# Mutating a nanobody against an archaeal EF-hand protein

The target is an EF-hand domain-containing protein from Archaea.

Target sequence: MANNSALEKLKNVMNDAGKSVEELFAEMDADGDGTINGPEFYKGVKKLVGEALTPDQISMIIAAFDTNGDNRIDVMELRNALA

Starting nanobody, numbered sequentially rather than by an antibody scheme: EVQLVESGGGLVQAGGSLRLSCAASGSITSADDVGWYRQAPGKQRVVVASIFSDGHILYSNSVKGRFTISRDNAKNTVYLQMNSLKPEDTAVYYCWLNKSGRRDYWGQGTQVTVSS

In silico complex, binder last:
Amino acid sequence: MANNSALEKLKNVMNDAGKSVEELFAEMDADGDGTINGPEFYKGVKKLVGEALTPDQISMIIAAFDTNGDNRIDVMELRNALA
Amino acid sequence: EVQLVESGGGLVQAGGSLRLSCAASGSITSADDVGWYRQAPGKQRVVVASIFSDGHILYSNSVKGRFTISRDNAKNTVYLQMNSLKPEDTAVYYCWLNKSGRRDYWGQGTQVTVSS
């Protein structure tokens, strides 16, 4: 995503807070196909880094990874982007 | 315990509109998340739209600009206005409520069928 500054902000905030990608996904209920839904991601980010990202920033990340248009996010794709 | 009952589904031609309603047997408060999911034949149930307790609204990319979620706290009711309907919107639509970030409640679903 050429304009995904929200993703870069999430990476920076997690790094500054000492939070790992594993900790972020621990708050999420991924199903058996390696995907999570947008609400699970939204709430997980809010729980992990709270006010450091705005709701719009979280939504921009979700939209960038919602490639099938069904508000499901491939965990491996997201994990790789946050690495 | 909360019961959710959806209504407003039916058969509609492509390009048409429907408004779904979801009535809750108990209070829906600002501490709760609400939303709509749908399940097409042979597919898993997926998110369509949600309103979070902080007031933020999230839509799936496939429905942005066409669907509008809203809620009426006085009536303990959640709505989904569906415009510019397409055959791929055909599914059973389920109302969803997450009480205070803890417990999920689901309605029994209402069928929406969009004919070409």

All structures and binding outcomes here are computational estimates, and none has been measured.

## 1. L58->F/N98->D

With L58->F/N98->D, predicted affinity is much lower than at the start. The binder's L58, in CDR2, rests against target G38, P39 and I62, while its N98, in CDR3, only grazes target K43. The mutant cannot be placed reliably on the target, so its contacts are unknown. A rigid phenyl ring may be too bulky for the leucine's space, but the two mutations cannot be judged separately. The starting design remains the running best.

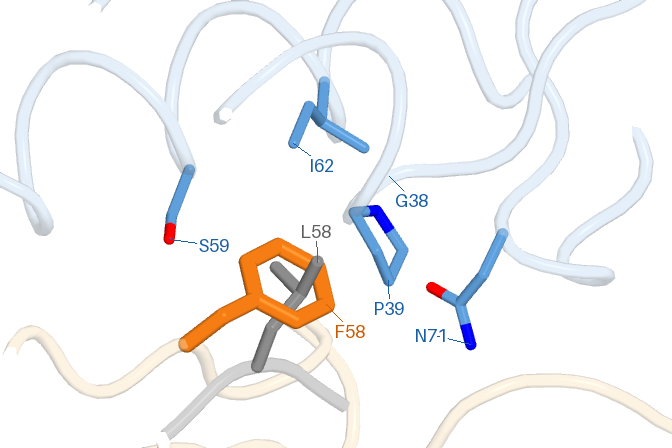
L58->F beside target G38, P39 and I62, with the old side chain gray, the new one orange and target residues blue. Throughout, dashed lines are the polar contacts of just the one model drawn; some don't hold up in repeat predictions, and the text doesn't count them.

## 2. S50->D/Y59->N

The CDR2 mutant S50->D/Y59->N is a poorer predicted binder and is set aside. Both original residues lie at the margin of contact, binder S50 by target P39 and binder Y59 by target N71. No dependable bound structure emerges. One possible cost is placing a charged aspartate next to a proline ring, which offers nothing to replace the water a carboxylate would lose.

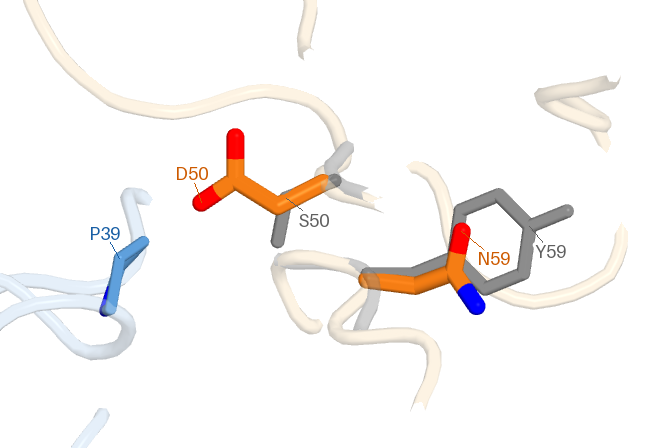
S50->D/Y59->N laid onto the earlier design's pose, with target P39.

## 3. A31->G/R102->K

A31->G/R102->K is predicted to be helpful, and both mutations enter the running best. Neither binder position, 31 in CDR1 or 102 in CDR3, touches the target consistently before or after, so the contacts do not explain the gain. Glycine permits more backbone conformations and might let CDR1 settle differently, but that is conjecture.

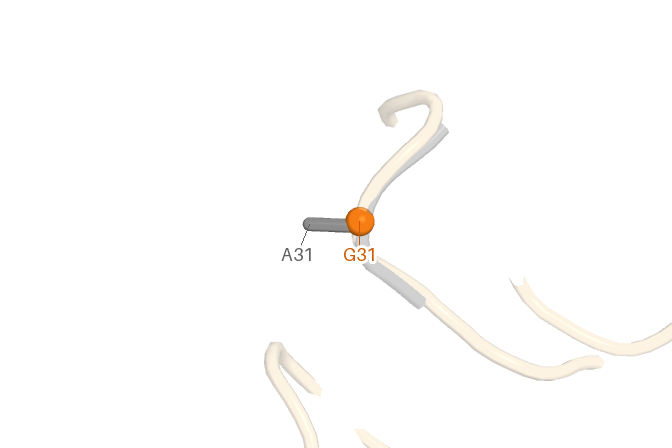
A31->G, with no target residue near enough to be drawn.

## 4. H56->N/L58->F

The modelled interaction gets much weaker with H56->N/L58->F. In the running best, H56 of CDR2 lies against target Y42 and P55 and hydrogen bonds to target S59, while binder L58 covers target G38, P39 and I62. The mutant has no trustworthy placement. Asparagine can still hydrogen bond but lacks histidine's ring surface. Phenylalanine at 58 has now appeared in two large losses, which casts suspicion on it without isolating it.

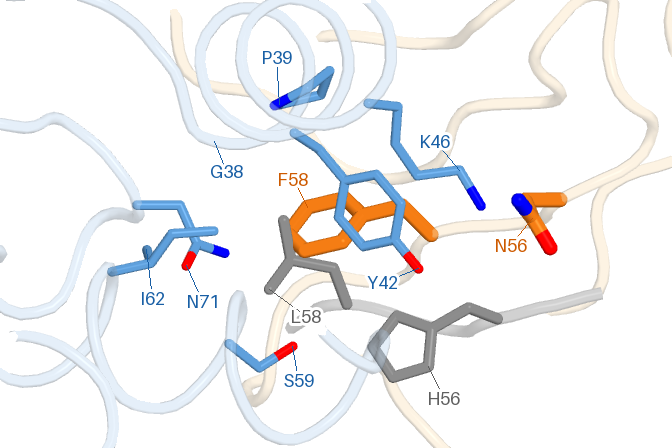
H56->N/L58->F among target P39, Y42, S59 and I62.

## 5. S50->Y/F52->Y

Predicted affinity decreases sharply for S50->Y/F52->Y. The binder's F52, in CDR2, sits on target P39, Y42 and K43, and its small S50 just reaches the same proline. How the mutant would bind is unresolved. Tyrosine at 50 could crowd the proline, and the added hydroxyl at 52 could end up buried without a partner.

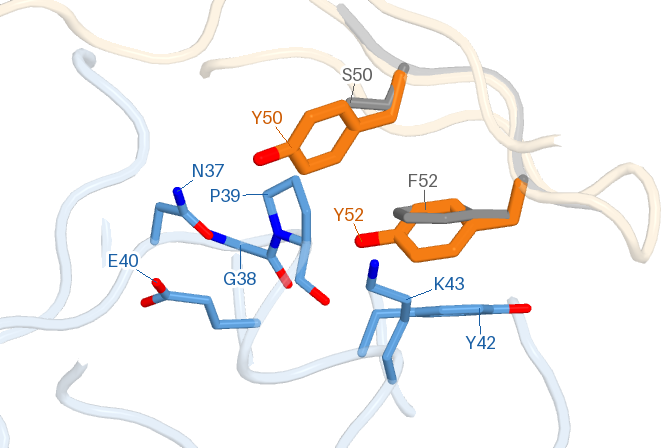
S50->Y/F52->Y superimposed on the earlier pose, near target N37, P39, Y42 and K43.

## 6. D33->E/N98->S

D33->E/N98->S is predicted to be very harmful. The binder's D33, in CDR1, forms a salt bridge with target K43, the lysine that binder N98 brushes. Glutamate keeps the negative charge, yet the mutant yields no convincing complex. Its extra methylene may misplace the carboxylate, although the serine at 98 could also be responsible.

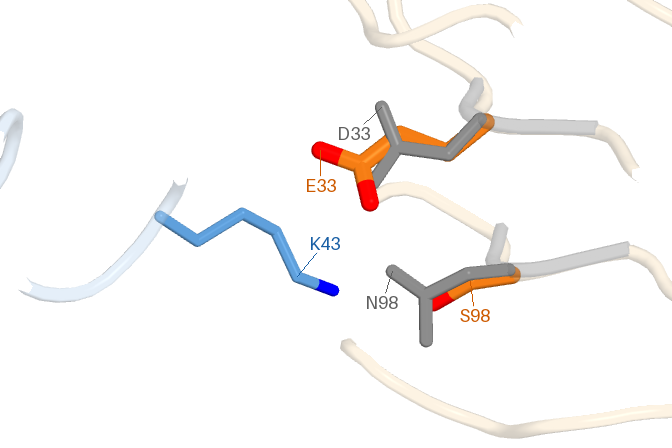
D33->E/N98->S overlaid on the earlier pose, with target K43.

## 7. H56->F/N98->D

Predicted affinity is lower with H56->F/N98->D, so the running best is unchanged. Here the new contacts can be read. Binder D98 makes a salt bridge with target K43, which asparagine hardly reached. Binder F56 lies against target Y42, P55 and S59, but cannot make histidine's hydrogen bond to that serine.

The binder's framework contacts shift too. Its Q44 gains a hydrogen bond to target D33 and its N61 meets target G69, but hydrogen bonds are lost from its S60 to target G69 and from its N61 to target A63 and D66 (in the last case, the one made by N61's backbone). These losses may outweigh the new charge pair.

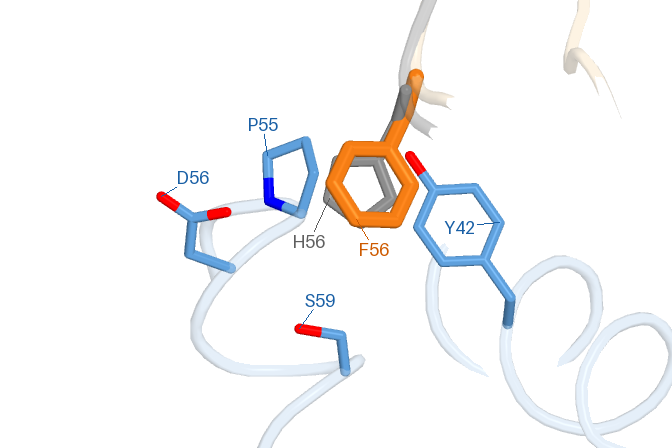
H56->F with target Y42, P55, D56 and S59.

## 8. H56->Y/N98->H

H56->Y/N98->H gives a far poorer predicted binder, with no reliable position on the target. Tyrosine is aromatic and can hydrogen bond, but it is longer than histidine and may not fit between target Y42, P55 and S59 in the same way. Histidine at binder position 98 adds bulk near target K43 without offering a negative charge.

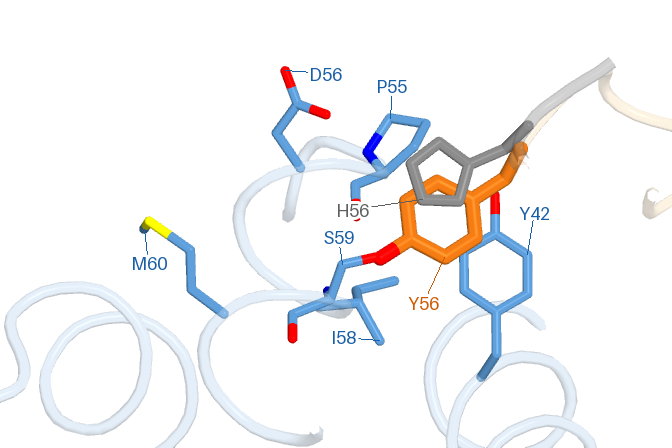
H56->Y placed on the earlier pose, among target Y42, P55, D56 and S59.

## 9. D33->H/Y59->S

For D33->H/Y59->S, predicted affinity decreases greatly. The binder gives up the carboxylate that pairs with target K43, along with a tyrosine that skims target N71, and its bound arrangement becomes uncertain. Losing the salt bridge is the simpler explanation, though Y59 might also support the shape of CDR2.

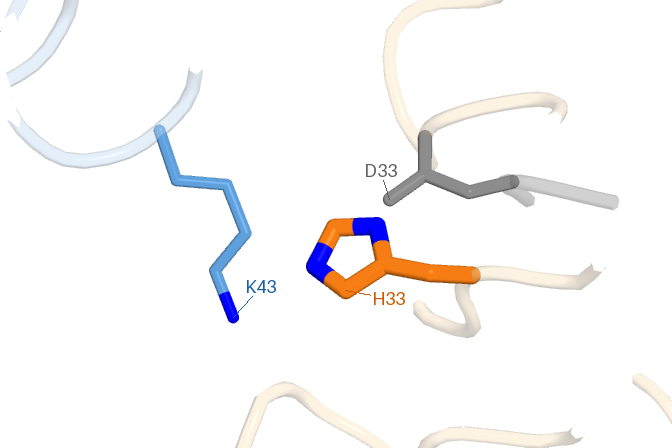
D33->H next to target K43.

## 10. S50->L/L58->V/Y59->R

The triple CDR2 mutation S50->L/L58->V/Y59->R is predicted to be strongly harmful. With no credible complex to inspect, only the old contacts offer clues. Leucine may be too large beside target P39, valine may be too short to cover target G38, P39 and I62, and arginine brings a charge near target N71. Any of these could contribute.

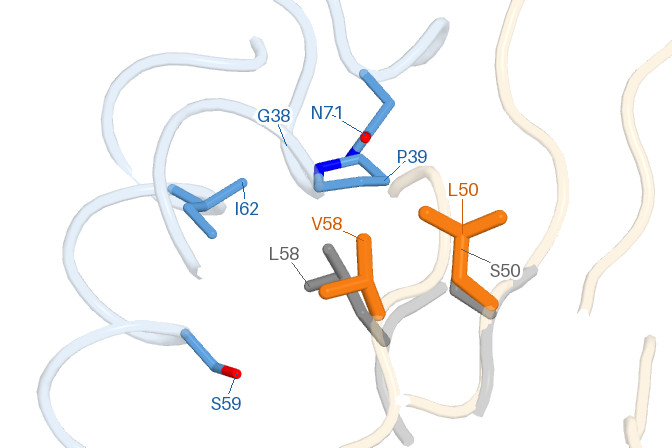
S50->L and L58->V laid onto the earlier pose, with target G38, P39, I62 and N71.

## 11. F52->M/L58->I/N98->E

With F52->M/L58->I/N98->E, the modelled interaction gets much stronger, and this mutant becomes the running best. Binder M52 keeps phenylalanine's contacts with target P39, Y42 and K43, using a more flexible nonpolar chain. Binder I58 leans on target Y42 instead of G38, P39 and I62. Binder E98 turns a marginal contact into a salt bridge with target K43, joining binder D33 on that lysine.

The framework gains as well: binder Y37 hydrogen bonds to target N37, and binder Q44 hydrogen bonds to target D31 and rests against target R72. The added charge pair and rearranged nonpolar packing are both plausible contributors, but no single mutation can take the credit.

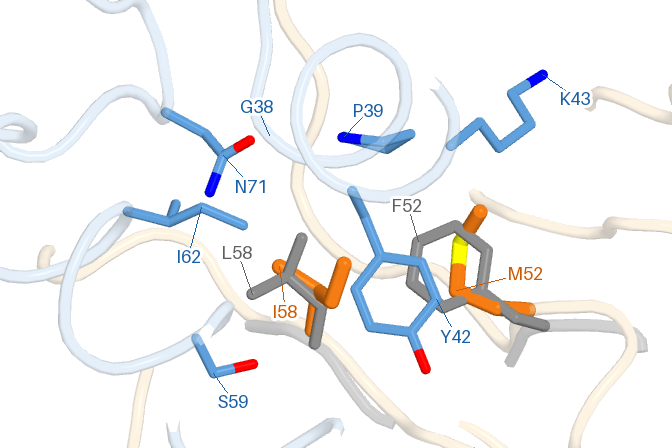
F52->M and L58->I with target P39, Y42, K43 and I62.

## 12. S50->R/H56->F

S50->R/H56->F is a much poorer predicted binder than the new running best. There, binder H56 touches target Y42 and P55 and hydrogen bonds to both target S59 and the backbone of P55. Phenylalanine can make neither bond. Mutant 7 still gave a defined complex with F56 and this one does not, which suggests that a long, charged arginine beside target P39 adds trouble, although the backgrounds differ.

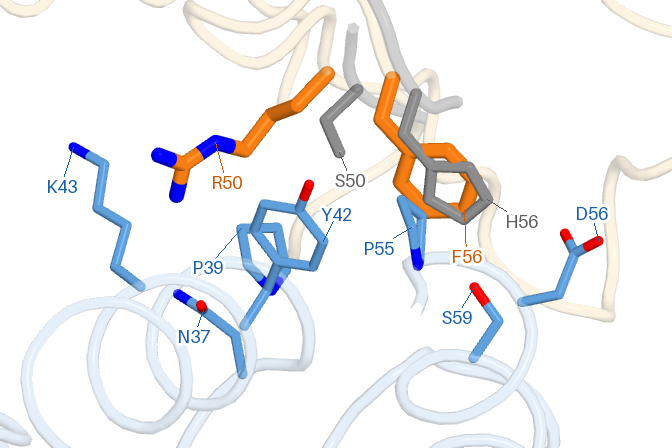
S50->R/H56->F near target P39, Y42, P55 and S59.

## 13. D33->P/H56->K

Predicted affinity is far lower after D33->P/H56->K, and no clear binding mode is found. Proline cannot form the salt bridge with target K43, and it constrains the CDR1 backbone. Lysine replaces a compact, hydrogen-bonding ring with a flexible charged chain, probably a poor match for target Y42, P55 and S59.

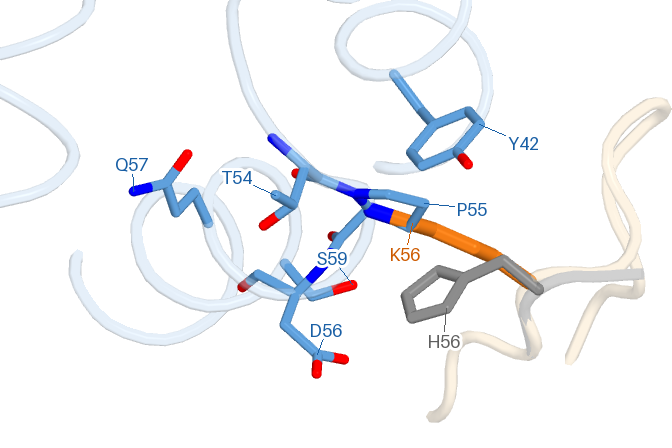
H56->K superimposed on the earlier pose, with target Y42, P55, D56 and S59.

## 14. S50->L/M52->L/Y59->W

The modelled interaction becomes far weaker with S50->L/M52->L/Y59->W, leaving the mutant's placement in doubt. Binder M52 lies across target P39, Y42 and K43, and a branched leucine may follow that surface less well. Leucine at 50 again accompanies a large loss, while tryptophan adds bulk where binder Y59 only just meets target N71. Added hydrophobic surface alone is evidently not enough.

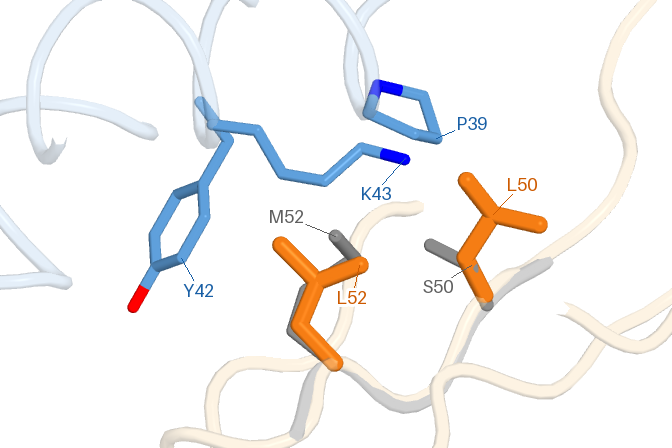
S50->L and M52->L overlaid on the earlier pose, with target P39, Y42 and K43.

## 15. D33->Q/S50->I

D33->Q/S50->I is predicted to be severely harmful, and the running best stays. Glutamine is polar but neutral, so it cannot replace binder D33's salt bridge with target K43. Isoleucine puts a considerably larger group than serine beside target P39. The bound structure is too uncertain to show which matters more, but keeping binder E98 does not rescue this pair.

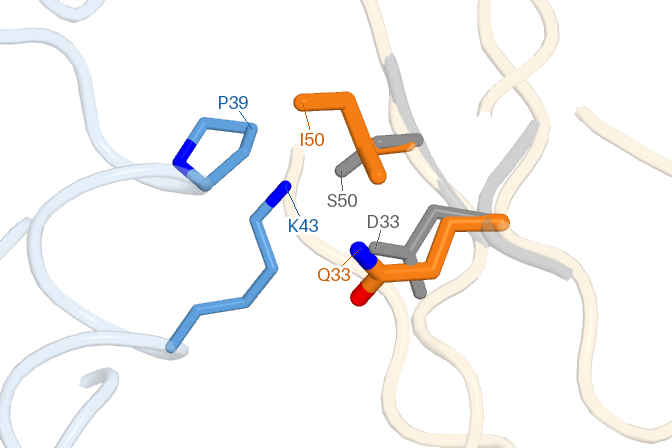
D33->Q/S50->I with target P39 and K43.

## 16. S50->V/K102->R

Predicted affinity increases with S50->V/K102->R, and both mutations are kept. Binder V50 sits against target P39, which serine scarcely reached, and binder I58 now touches that proline too. Position 102 returns to its original arginine and still has no lasting target contact. Valine is therefore the likelier cause, though it is not tested alone: a small nonpolar side chain may fill a gap that larger ones overfill.

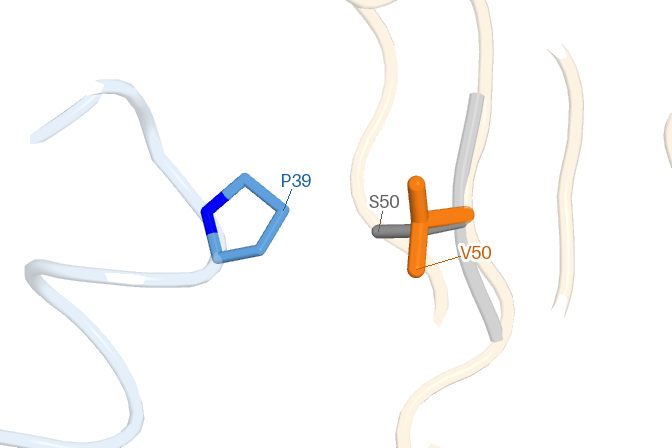
S50->V beside target P39.

## The best design and what the target wants

Mutant 16 is the overall best and a much better predicted binder than the start, from which it differs by A31->G/S50->V/F52->M/L58->I/N98->E. Its interface is modelled with confidence.

Final sequence: EVQLVESGGGLVQAGGSLRLSCAASGSITSGDDVGWYRQAPGKQRVVVAVIMSDGHIIYSNSVKGRFTISRDNAKNTVYLQMNSLKPEDTAVYYCWLEKSGRRDYWGQGTQVTVSS

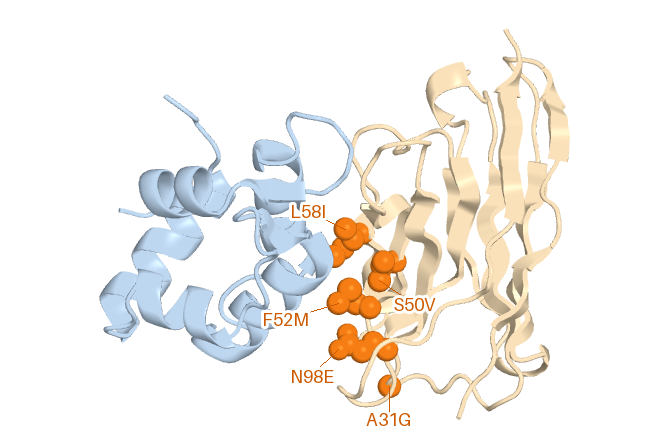
The whole final complex, with the target pale blue, the binder pale orange and side chains that differ from the start as orange spheres.

The predictions favor moderately sized nonpolar side chains around target P39 and Y42, supplied by binder V50, M52 and I58. They also favor acidic partners for target K43, namely binder D33 and E98. At binder position 56 they prefer histidine, which combines ring contact with hydrogen bonds to target S59 and the backbone of P55.

Other parts of the modelled interface are never mutated, so their alternatives are unknown. Binder D54 hydrogen bonds to target Y42 and pairs with target K46. In the binder's framework, Y37, Q44, V46 and V47 meet target D33, N37, P39 and D70 to R72, while S60, N61 and S62 hydrogen bond to the target backbone at A63, D66 and G69.

The predictions disfavor replacing binder D33 or H56, putting a charged residue or one larger than valine at 50, and using phenylalanine or valine at 58. Mutants with tyrosine or leucine at 52, or with Y59 replaced, also lose. Because every mutation comes with at least one other, these are patterns across combinations rather than proven effects of single residues.